The target is a GYD domain-containing protein from Chloroflexota.

Target sequence: MLFHVTATHDHETCPGREGGPDSEAVINYQKWLEGNDEVKVLGVWGYNVSHTLFSVIEADDMQAITNLLRPQMHTGNVEVLPVMDSIEIRKKGGNWGK

Starting binder sequence: SNMKVVVLVRFKIDDIYYATAIVEDDQGDYIVVENEDVDEDSDLSIEEQVRRVMARIKLYGIFDTLEEAEEFAIEKGLIDEDDVQ

Modelled complex:
Amino acid sequence: MLFHVTATHDHETCPGREGGPDSEAVINYQKWLEGNDEVKVLGVWGYNVSHTLFSVIEADDMQAITNLLRPQMHTGNVEVLPVMDSIEIRKKGGNWGK
Amino acid sequence: SNMKVVVLVRFKIDDIYYATAIVEDDQGDYIVVENEDVDEDSDLSIEEQVRRVMARIKLYGIFDTLEEAEEFAIEKGLIDEDDVQ
């Protein structure tokens, strides 16, 4: 099942404040991007102005989603919403390109 | 799922059944969730549907203590003070 994730933190909780992408803080904070055996991460996009990340993940267990996103949930706000793939629906329905 | 439902509030809007819950996860954290479109005709309890039905779940936040989760849920209007003991 697909979920949309919005993860937000402020500049005081931003892991990047201590260094660039090779710093321990950023490396640990970004581990969730890889997904795991229970949660597939399909994409992650950032809007750095508001310290916001957007993602689409695939999972079927709430504990698995919580385990993946726990660091994000403790450093800021995380919202997880069930979503549908509207492009896939349009393609499978035979309406793509009309 | 090993999650334990510790607060459960249900309500109905326009023939759709909702459940707001605070669940304790396997790490002892408390998660504020809303389950949309719970099935009143199911053989599963609402608590079990909250644990199993991921497609209808909104996660609002995670907290170290039950008190913090309850205060958040009250502030957001997901539950009221009479729903907690």
């Amino acid at each position: 099942m697909l979920f949309h994730v919005t993860a937000t933190h402020d500049h005081e909780t931003c892991p990047g404040r201590e260094g660039g992408p090779d710093s321990e803080a950023v490396i640990n904070y970004q581990k969730w991007l890889e997904g795991n055996d229970e949660v597939k991460v399909l994409g992650v996009w950032g809007y750095n102005v508001s310290h916001t990340l957007f993602s689409v993940i695939e999972a079927d267990d709430m504990q698995a989603i919580t385990n993946l996103l726990r660091p994000q949930m403790h450093t800021g706000n995380v919202e997880v919403l069930p979503v549908m793939d509207s492009i896939e629906i349009r393609k499978k329905g035979g309406n793509w390109g009309k | 799922s090993n999650m334990k439902v510790v607060v459960l509030v249900r309500f109905k809007i326009d023939d759709i059944y909702y459940a707001t819950a605070i669940v304790e996860d396997d790490q002892g954290d408390y998660i504020v969730v809303e389950n949309e479109d719970v099935d009143e005709d199911s053989d599963l309890s609402i608590e079990e549907q909250v644990r199993r039905v991921m497609a209808r779940i909104k996660l609002y936040g995670i907290f170290d203590t039950l008190e913090e989760a309850e205060e958040f849920a009250i502030e957001k209007g997901l539950i009221d003070e009479d729903d907690v003991q």

Nobody has measured binding here: the structures and the effects described below are all computed by a structure prediction model.

## I57A, strand 4

The starting design is the current lead. What happens when I57, a bulky hydrophobic residue on the binder's strand 4, shrinks to alanine?

The I57A replacement is predicted to be neutral, so the current lead stays. In the lead, I57 rests against the target's M62. The shorter A57 only grazes V80 and P82 on the target. Nearby, the binder's M54 lets go of the target's D60 and D61, and A55 loses M1, while K58 gains a contact with E79. Perhaps the bulk of isoleucine is simply not essential at this spot.

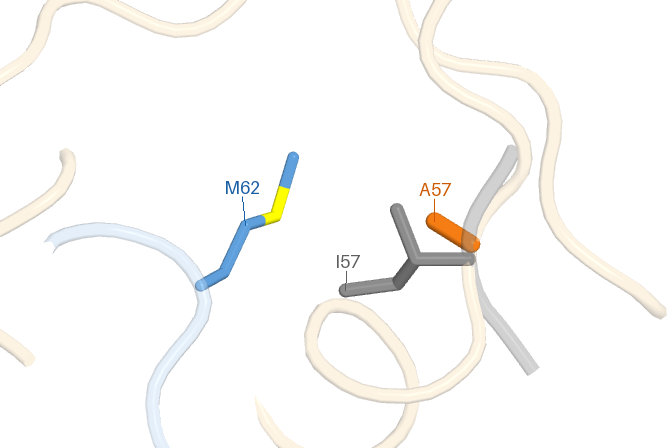
Close-up of I57A, with the old side chain in gray, the new one in orange and the target's M62 in blue. Here and below, any dashes link polar atoms that lie close in one sampled model; only those that persist from model to model count as bonds in the text.

## D25F, strand 2

Could a large aromatic ring do the work of a small acid at D25, on the binder's strand 2?

No: D25F is predicted to destabilize the complex, and it is not kept. D25 forms a salt bridge with the target's R70 and a hydrogen bond to its Q63. The model finds no clear placement for F25. A likely reason is that phenylalanine has no negative charge to offer the positively charged R70.

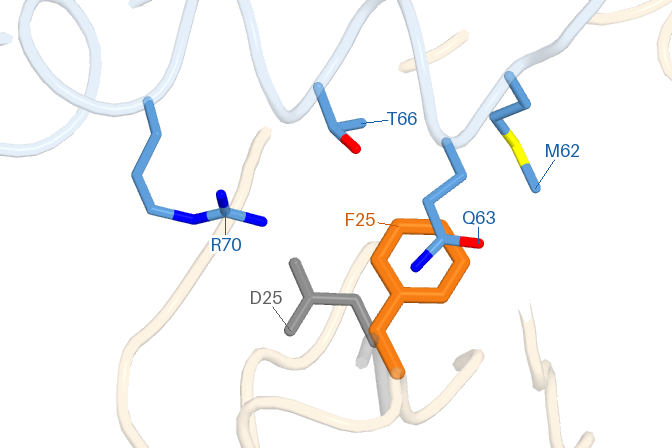
Close-up of D25F, with the target's M62, Q63, T66 and R70.

## K58R, strand 4

Lysine and arginine are both long and positively charged. Does it matter which one sits at position 58, on the binder's strand 4?

Hardly, it seems. K58R is predicted to be neutral, and the current lead is unchanged. K58 lies along the target's L81, whereas R58 lightly touches E79 instead. Elsewhere, the binder's I62 gains H74, and M54 gives up F3, D60 and D61. The preserved positive charge may be why so little changes overall.

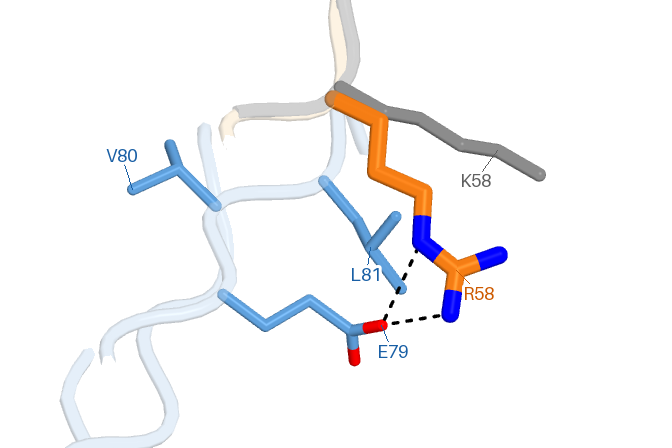
Close-up of K58R, with the target's E79, V80 and L81.

## M3G, N-terminal loop

How much depends on a single side chain near the start of the binder? Suppose M3, in a loop, becomes glycine, which has none.

This mutant is predicted to be deleterious, and M3 stays. In the current lead, M3 covers the target's M62 and Q63. G3 has no side chain to do so, and the model does not place it clearly. The simplest inference is that a hydrophobic contact with M62 is lost and nothing replaces it.

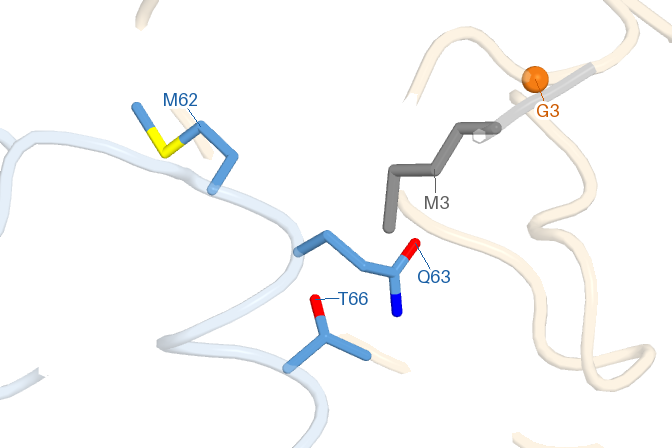
Close-up of M3G, with the target's M62, Q63 and T66.

## D25R, strand 2

Back to position 25 on the binder. What if the acid is exchanged for a base, reversing the charge?

D25R is predicted to destabilize the complex strongly, and the replacement is dropped. The salt bridge from D25 to the target's R70 disappears, along with the hydrogen bond to Q63, and R25 has no well-defined position. Arginine would bring a positive charge towards a target residue that is already positive, so repulsion is a reasonable suspect.

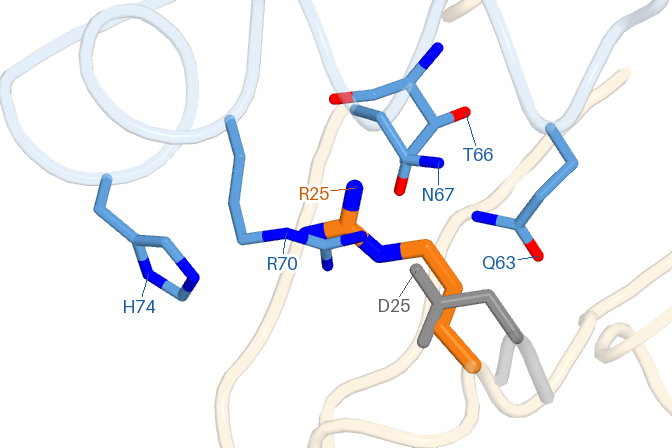
Close-up of D25R, the mutant laid onto the earlier design's pose, with the target's Q63, T66, N67, R70 and H74.

## D29P, strand 3

D29 sits on the binder's strand 3. Can proline, uncharged and rigid, stand in for it?

The prediction is again unfavorable: D29P is deleterious, and the current lead holds. D29 makes a salt bridge with the target's R70 and a hydrogen bond to H74. P29 is not confidently placed and shows neither contact. Loss of the negative charge probably contributes, though proline's rigidity could also disturb the strand, and this one mutant cannot separate the two.

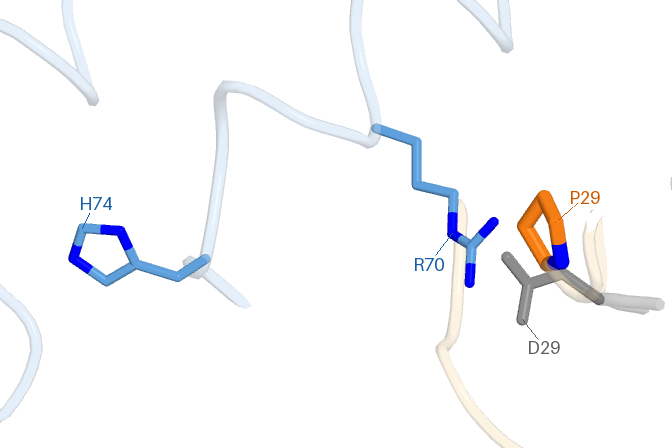
Close-up of D29P, with the target's R70 and H74.

## L59R, strand 4

Now a drastic swap on the binder's strand 4: hydrophobic L59 becomes a long, charged arginine. Is that too much?

Surprisingly, L59R is predicted to be neutral, and the lead does not change. L59 touches the target's M62 and V80 and shares a backbone-to-backbone hydrogen bond with V80. These are lost, and R59 brushes only V78 and E79. The binder's M54 also leaves D60 and D61, and I57 leaves M62. Arginine's attraction to the acidic E79 may offset some of the loss, but the contact is slight.

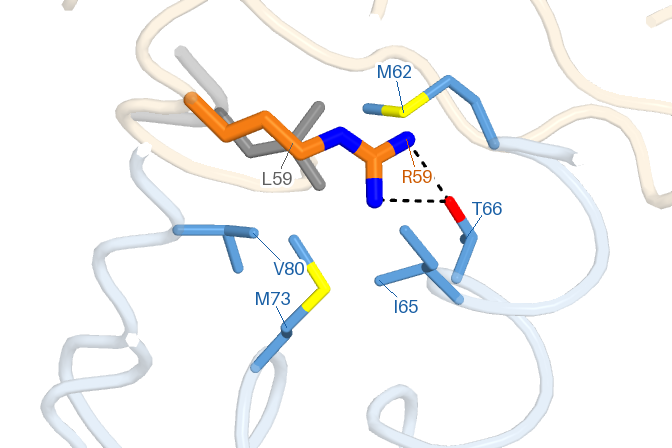
Close-up of L59R, with the target's M62, I65, T66, M73 and V80.

## D25P, strand 2

What about proline at position 25, where the binder's strand 2 carries its acid?

D25P is predicted to destabilize the complex by a large margin, so D25 remains. Once more the salt bridge to the target's R70 and the hydrogen bond to Q63 vanish, and P25 has no reliable placement. Like phenylalanine and arginine before it, proline lacks the negative charge that suits R70.

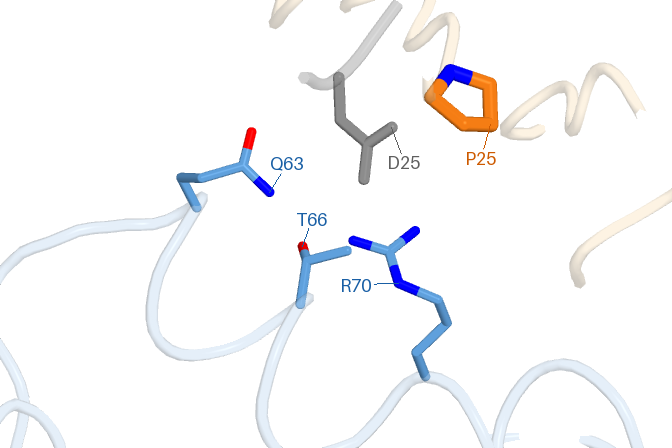
Close-up of D25P, the mutant laid onto the earlier design's pose, with the target's Q63, T66 and R70.

## V53G, loop before strand 4

V53 lies in the loop leading into the binder's strand 4. What does trimming it to glycine do?

V53G is predicted to stabilize the complex strongly, and it becomes the current lead. V53 has no lasting contact with the target, while G53 lightly touches M1, F3, M62 and P82. The whole binder shifts its pose. Its S1 now meets the target's D61, D26 hydrogen-bonds to N67, and I31 reaches M73. In exchange, D25 gives up Q63 but keeps its salt bridge with R70, and Q27 loses R70. One plausible reading is that removing the side chain's bulk lets this loop sit closer to the target.

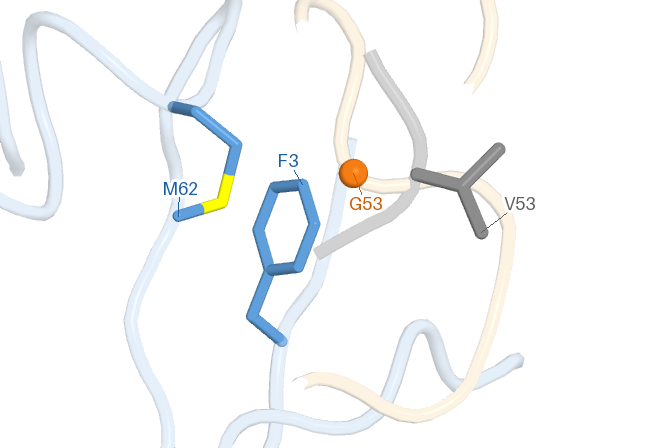
Close-up of V53G, the old binder laid onto the new pose, with the target's F3 and M62.

## R51Q, helix 1

With G53 in place, attention moves to R51, on the binder's helix 1. Does its charge matter, or will polar, neutral glutamine serve?

R51Q is predicted to be deleterious, and arginine is retained. Yet the main contact survives: residue 51 keeps its backbone-to-backbone hydrogen bond with the target's M62. The only listed loss is S1's contact with D61. The contacts therefore do not really account for the drop.

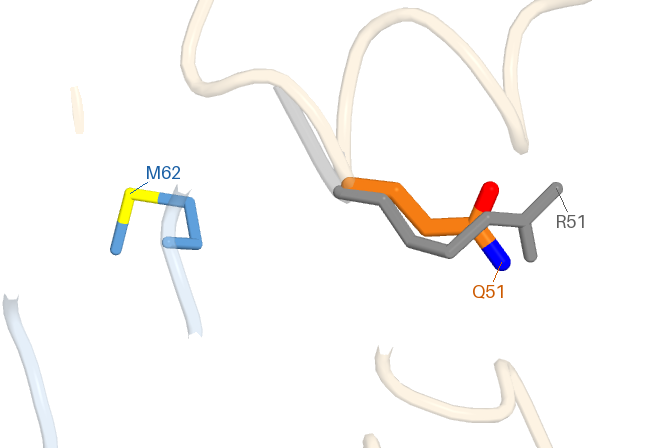
Close-up of R51Q, with the target's M62.

## V50S, helix 1

One residue earlier on the same binder helix is V50. Can it become serine, which is smaller and polar?

The model objects firmly: V50S is predicted to be highly deleterious, and it is not carried forward. V50 only skims the target's M62, and S50 has no steady contact at all. Further away, the binder's S1 loses D61, R56 loses E79, and I57 loses V80. A polar side chain is a poorer match for M62, but such a light touch hardly explains so large an effect.

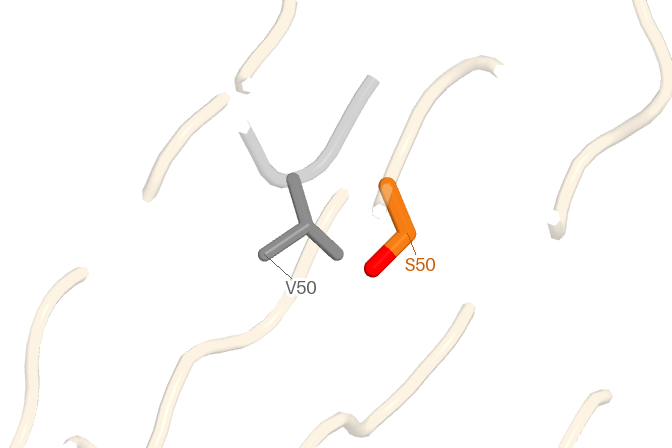
Close-up of V50S, with no target residue close enough to be drawn.

## I62M, strand 4

Isoleucine and methionine are both hydrophobic, but methionine is longer and more flexible. Is I62, on the binder's strand 4, interchangeable with it?

Apparently not, since I62M is predicted to destabilize the complex, and I62 stays. M62 of the binder keeps the target's M73 and H74 and even adds R70. Q27 gains a hydrogen bond to N67 while D26 loses its own, and L59 leaves T66. Gains and losses look balanced, so the contacts give no clear reason.

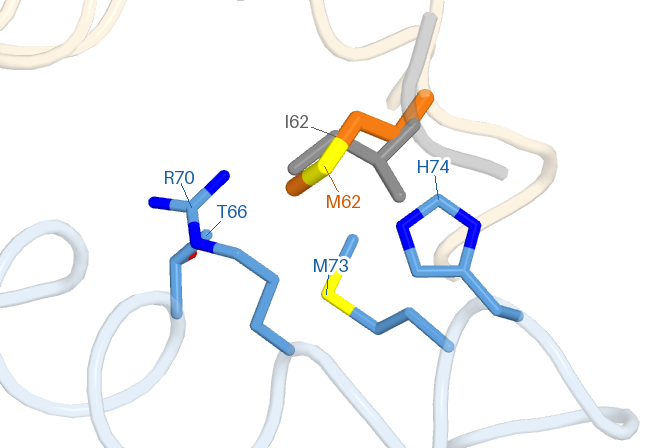
Close-up of I62M, with the target's T66, R70, M73 and H74.

## D25N, strand 2

Asparagine is nearly the same size and shape as aspartate, but uncharged. Is it enough at the binder's position 25?

It is not: D25N is predicted to be deleterious, and the acid is kept. N25 touches the target's Q63 and hydrogen-bonds to N67, but the salt bridge with R70 is gone. The binder's D26 also comes near the like-charged E38, S1 loses D61, I31 loses M73, and L59 loses T66. Because size barely changes, this is the cleanest hint so far that the negative charge itself counts.

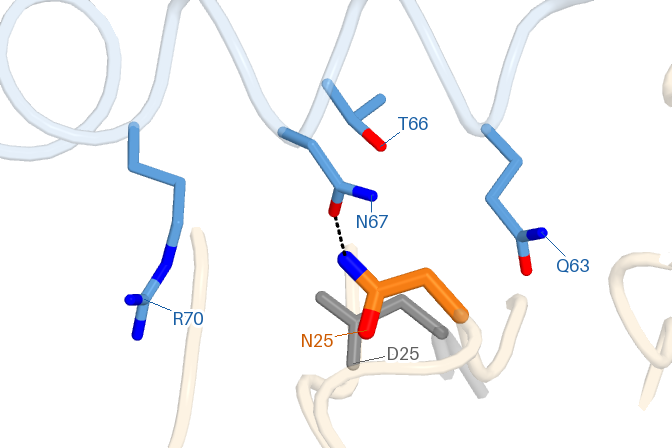
Close-up of D25N, with the target's Q63, T66, N67 and R70.

## S1K, N-terminus

S1 begins the binder's chain. Would a long, positive lysine there find something acidic to hold?

S1K is predicted to make no real difference, so the current lead stands. S1 rests against the target's D61, and K1 settles on nothing steady. Opposite charges alone do not secure a contact here, perhaps because a long lysine at a chain end is so mobile.

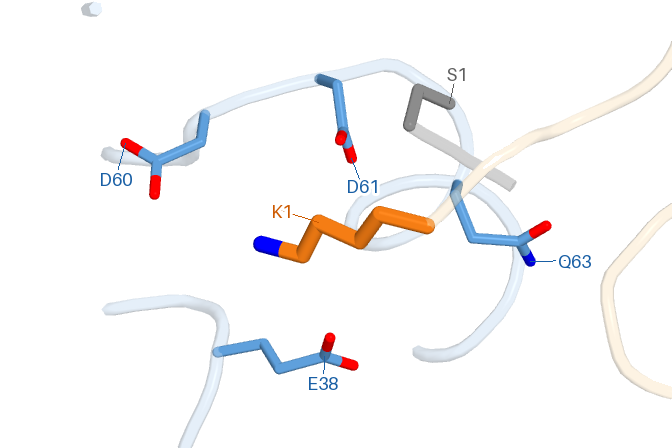
Close-up of S1K, with the target's E38, D60, D61 and Q63.

## I57T, strand 4

Position 57 on the binder's strand 4 returns, now alongside G53. What if isoleucine gives way to threonine, which is smaller and partly polar?

I57T is predicted to be beneficial, and the current lead now carries V53G + I57T. I57 touches the target's M62 and V80. T57 drops both side-chain contacts but keeps the backbone-to-backbone hydrogen bond with V80. Q27 regains R70, and S1 loses D61. As with alanine earlier, the hydrophobic bulk seems dispensable; why threonine does better than isoleucine is less clear.

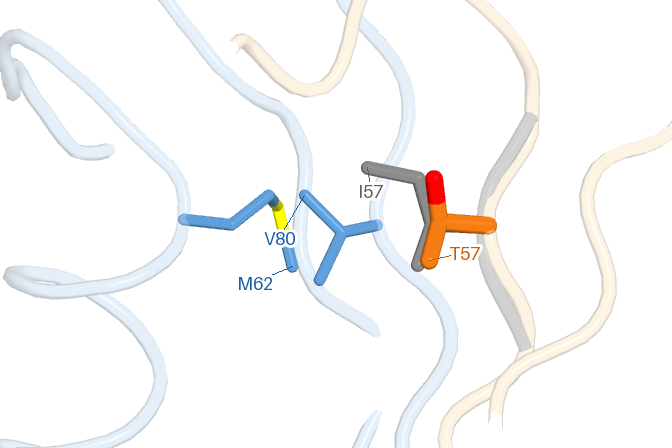
Close-up of I57T, with the target's M62 and V80.

## I74V, helix 2

Does a slight trim matter far from the target? I74, on the binder's helix 2, becomes valine.

I74V is predicted to be neutral, leaving the lead as it is. Neither I74 nor V74 has a steady target contact, and the two side chains are close in size and equally hydrophobic.

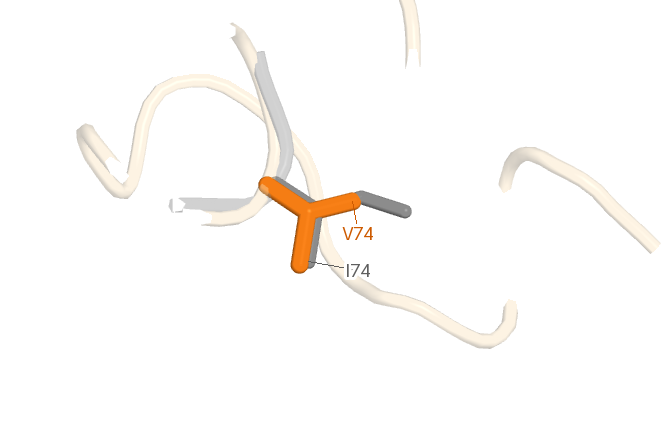
Close-up of I74V, with no target residue close enough to be drawn.

## D43E, loop

And if an acid in a binder loop grows slightly longer, as when D43 becomes glutamate?

Again the effect is predicted to be neutral, and D43 remains. Both versions lack steady contact with the target, and the negative charge is the same.

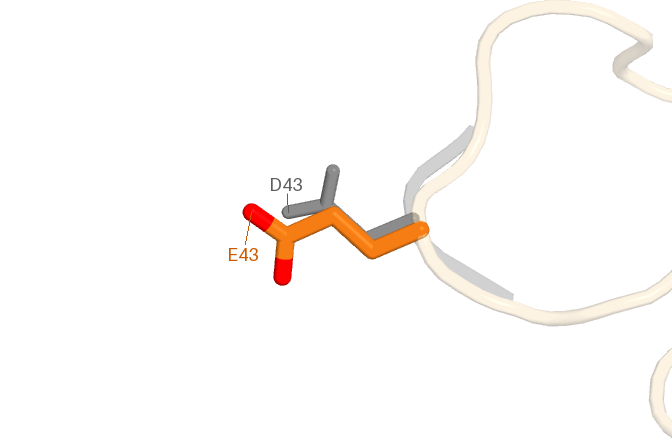
Close-up of D43E, with no target residue close enough to be drawn.

## S42G, loop

Glycine helped in one binder loop. Does it also help in another, in place of S42?

S42G is predicted to be neutral, and it is not adopted. Residue 42 has no steady target contact with either side chain. Small exchanges occur elsewhere: Q27 gains a hydrogen bond to the target's N67 as D26 loses one, and T57 touches M62. With no direct role at the interface, a muted effect is unsurprising.

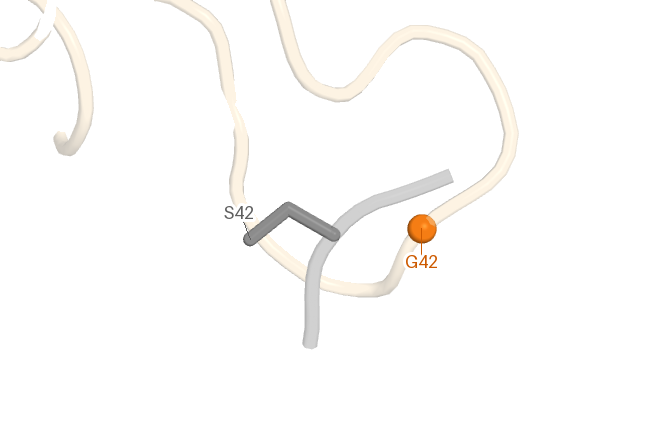
Close-up of S42G, with no target residue close enough to be drawn.

## M54A, loop

M54 sits beside G53 in the binder. Does the complex need its long hydrophobic side chain?

M54A is predicted to be neutral, and the current lead keeps M54. Both M54 and A54 only graze the target's P82, while T57 gains M62. So light a contact leaves little to lose when the side chain shrinks.

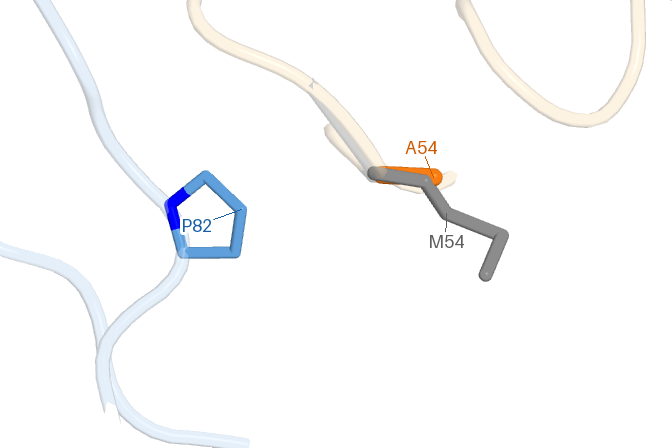
Close-up of M54A, with the target's P82.

## What this target wants from a binder

The overall best design is the starting binder with V53G + I57T, predicted to form a much more stable complex than the start.

Final binder sequence: SNMKVVVLVRFKIDDIYYATAIVEDDQGDYIVVENEDVDEDSDLSIEEQVRRGMARTKLYGIFDTLEEAEEFAIEKGLIDEDDVQ

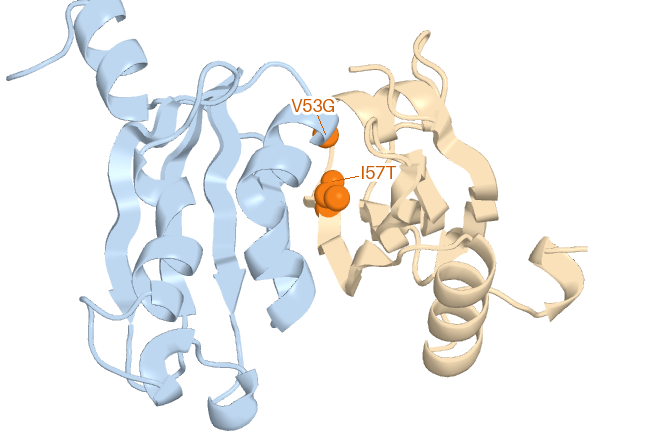
The whole final complex, target in pale blue and binder in pale orange, with the side chains that differ from the start as orange spheres.

The predictions favor an acid facing the target's R70. At binder position 25, phenylalanine, arginine, proline and asparagine all fare worse than aspartate, so negative charge is the clearest requirement. D29 also pairs with R70, but only proline was tried there, so its charge is a likely need, not an isolated one.

Around the target's M62, the predictions favor a hydrophobic side chain at binder position 3, where glycine is worse, and at position 50, where serine is much worse. I62, lying by R70, M73 and H74, is preferred to methionine, and R51 to glutamine, though the contacts explain neither preference.

Position 53 favors glycine over valine, so bulk is best avoided there. Position 57 favors threonine over isoleucine, with its backbone still bonded to V80. Positions 58 and 59 each tolerated arginine, but only in the starting design's pose. Changes at positions 1, 42, 43, 54 and 74 appear to matter little. D26, Q27, I31 and R56 also contact the target in the final model, but no replacement tests them.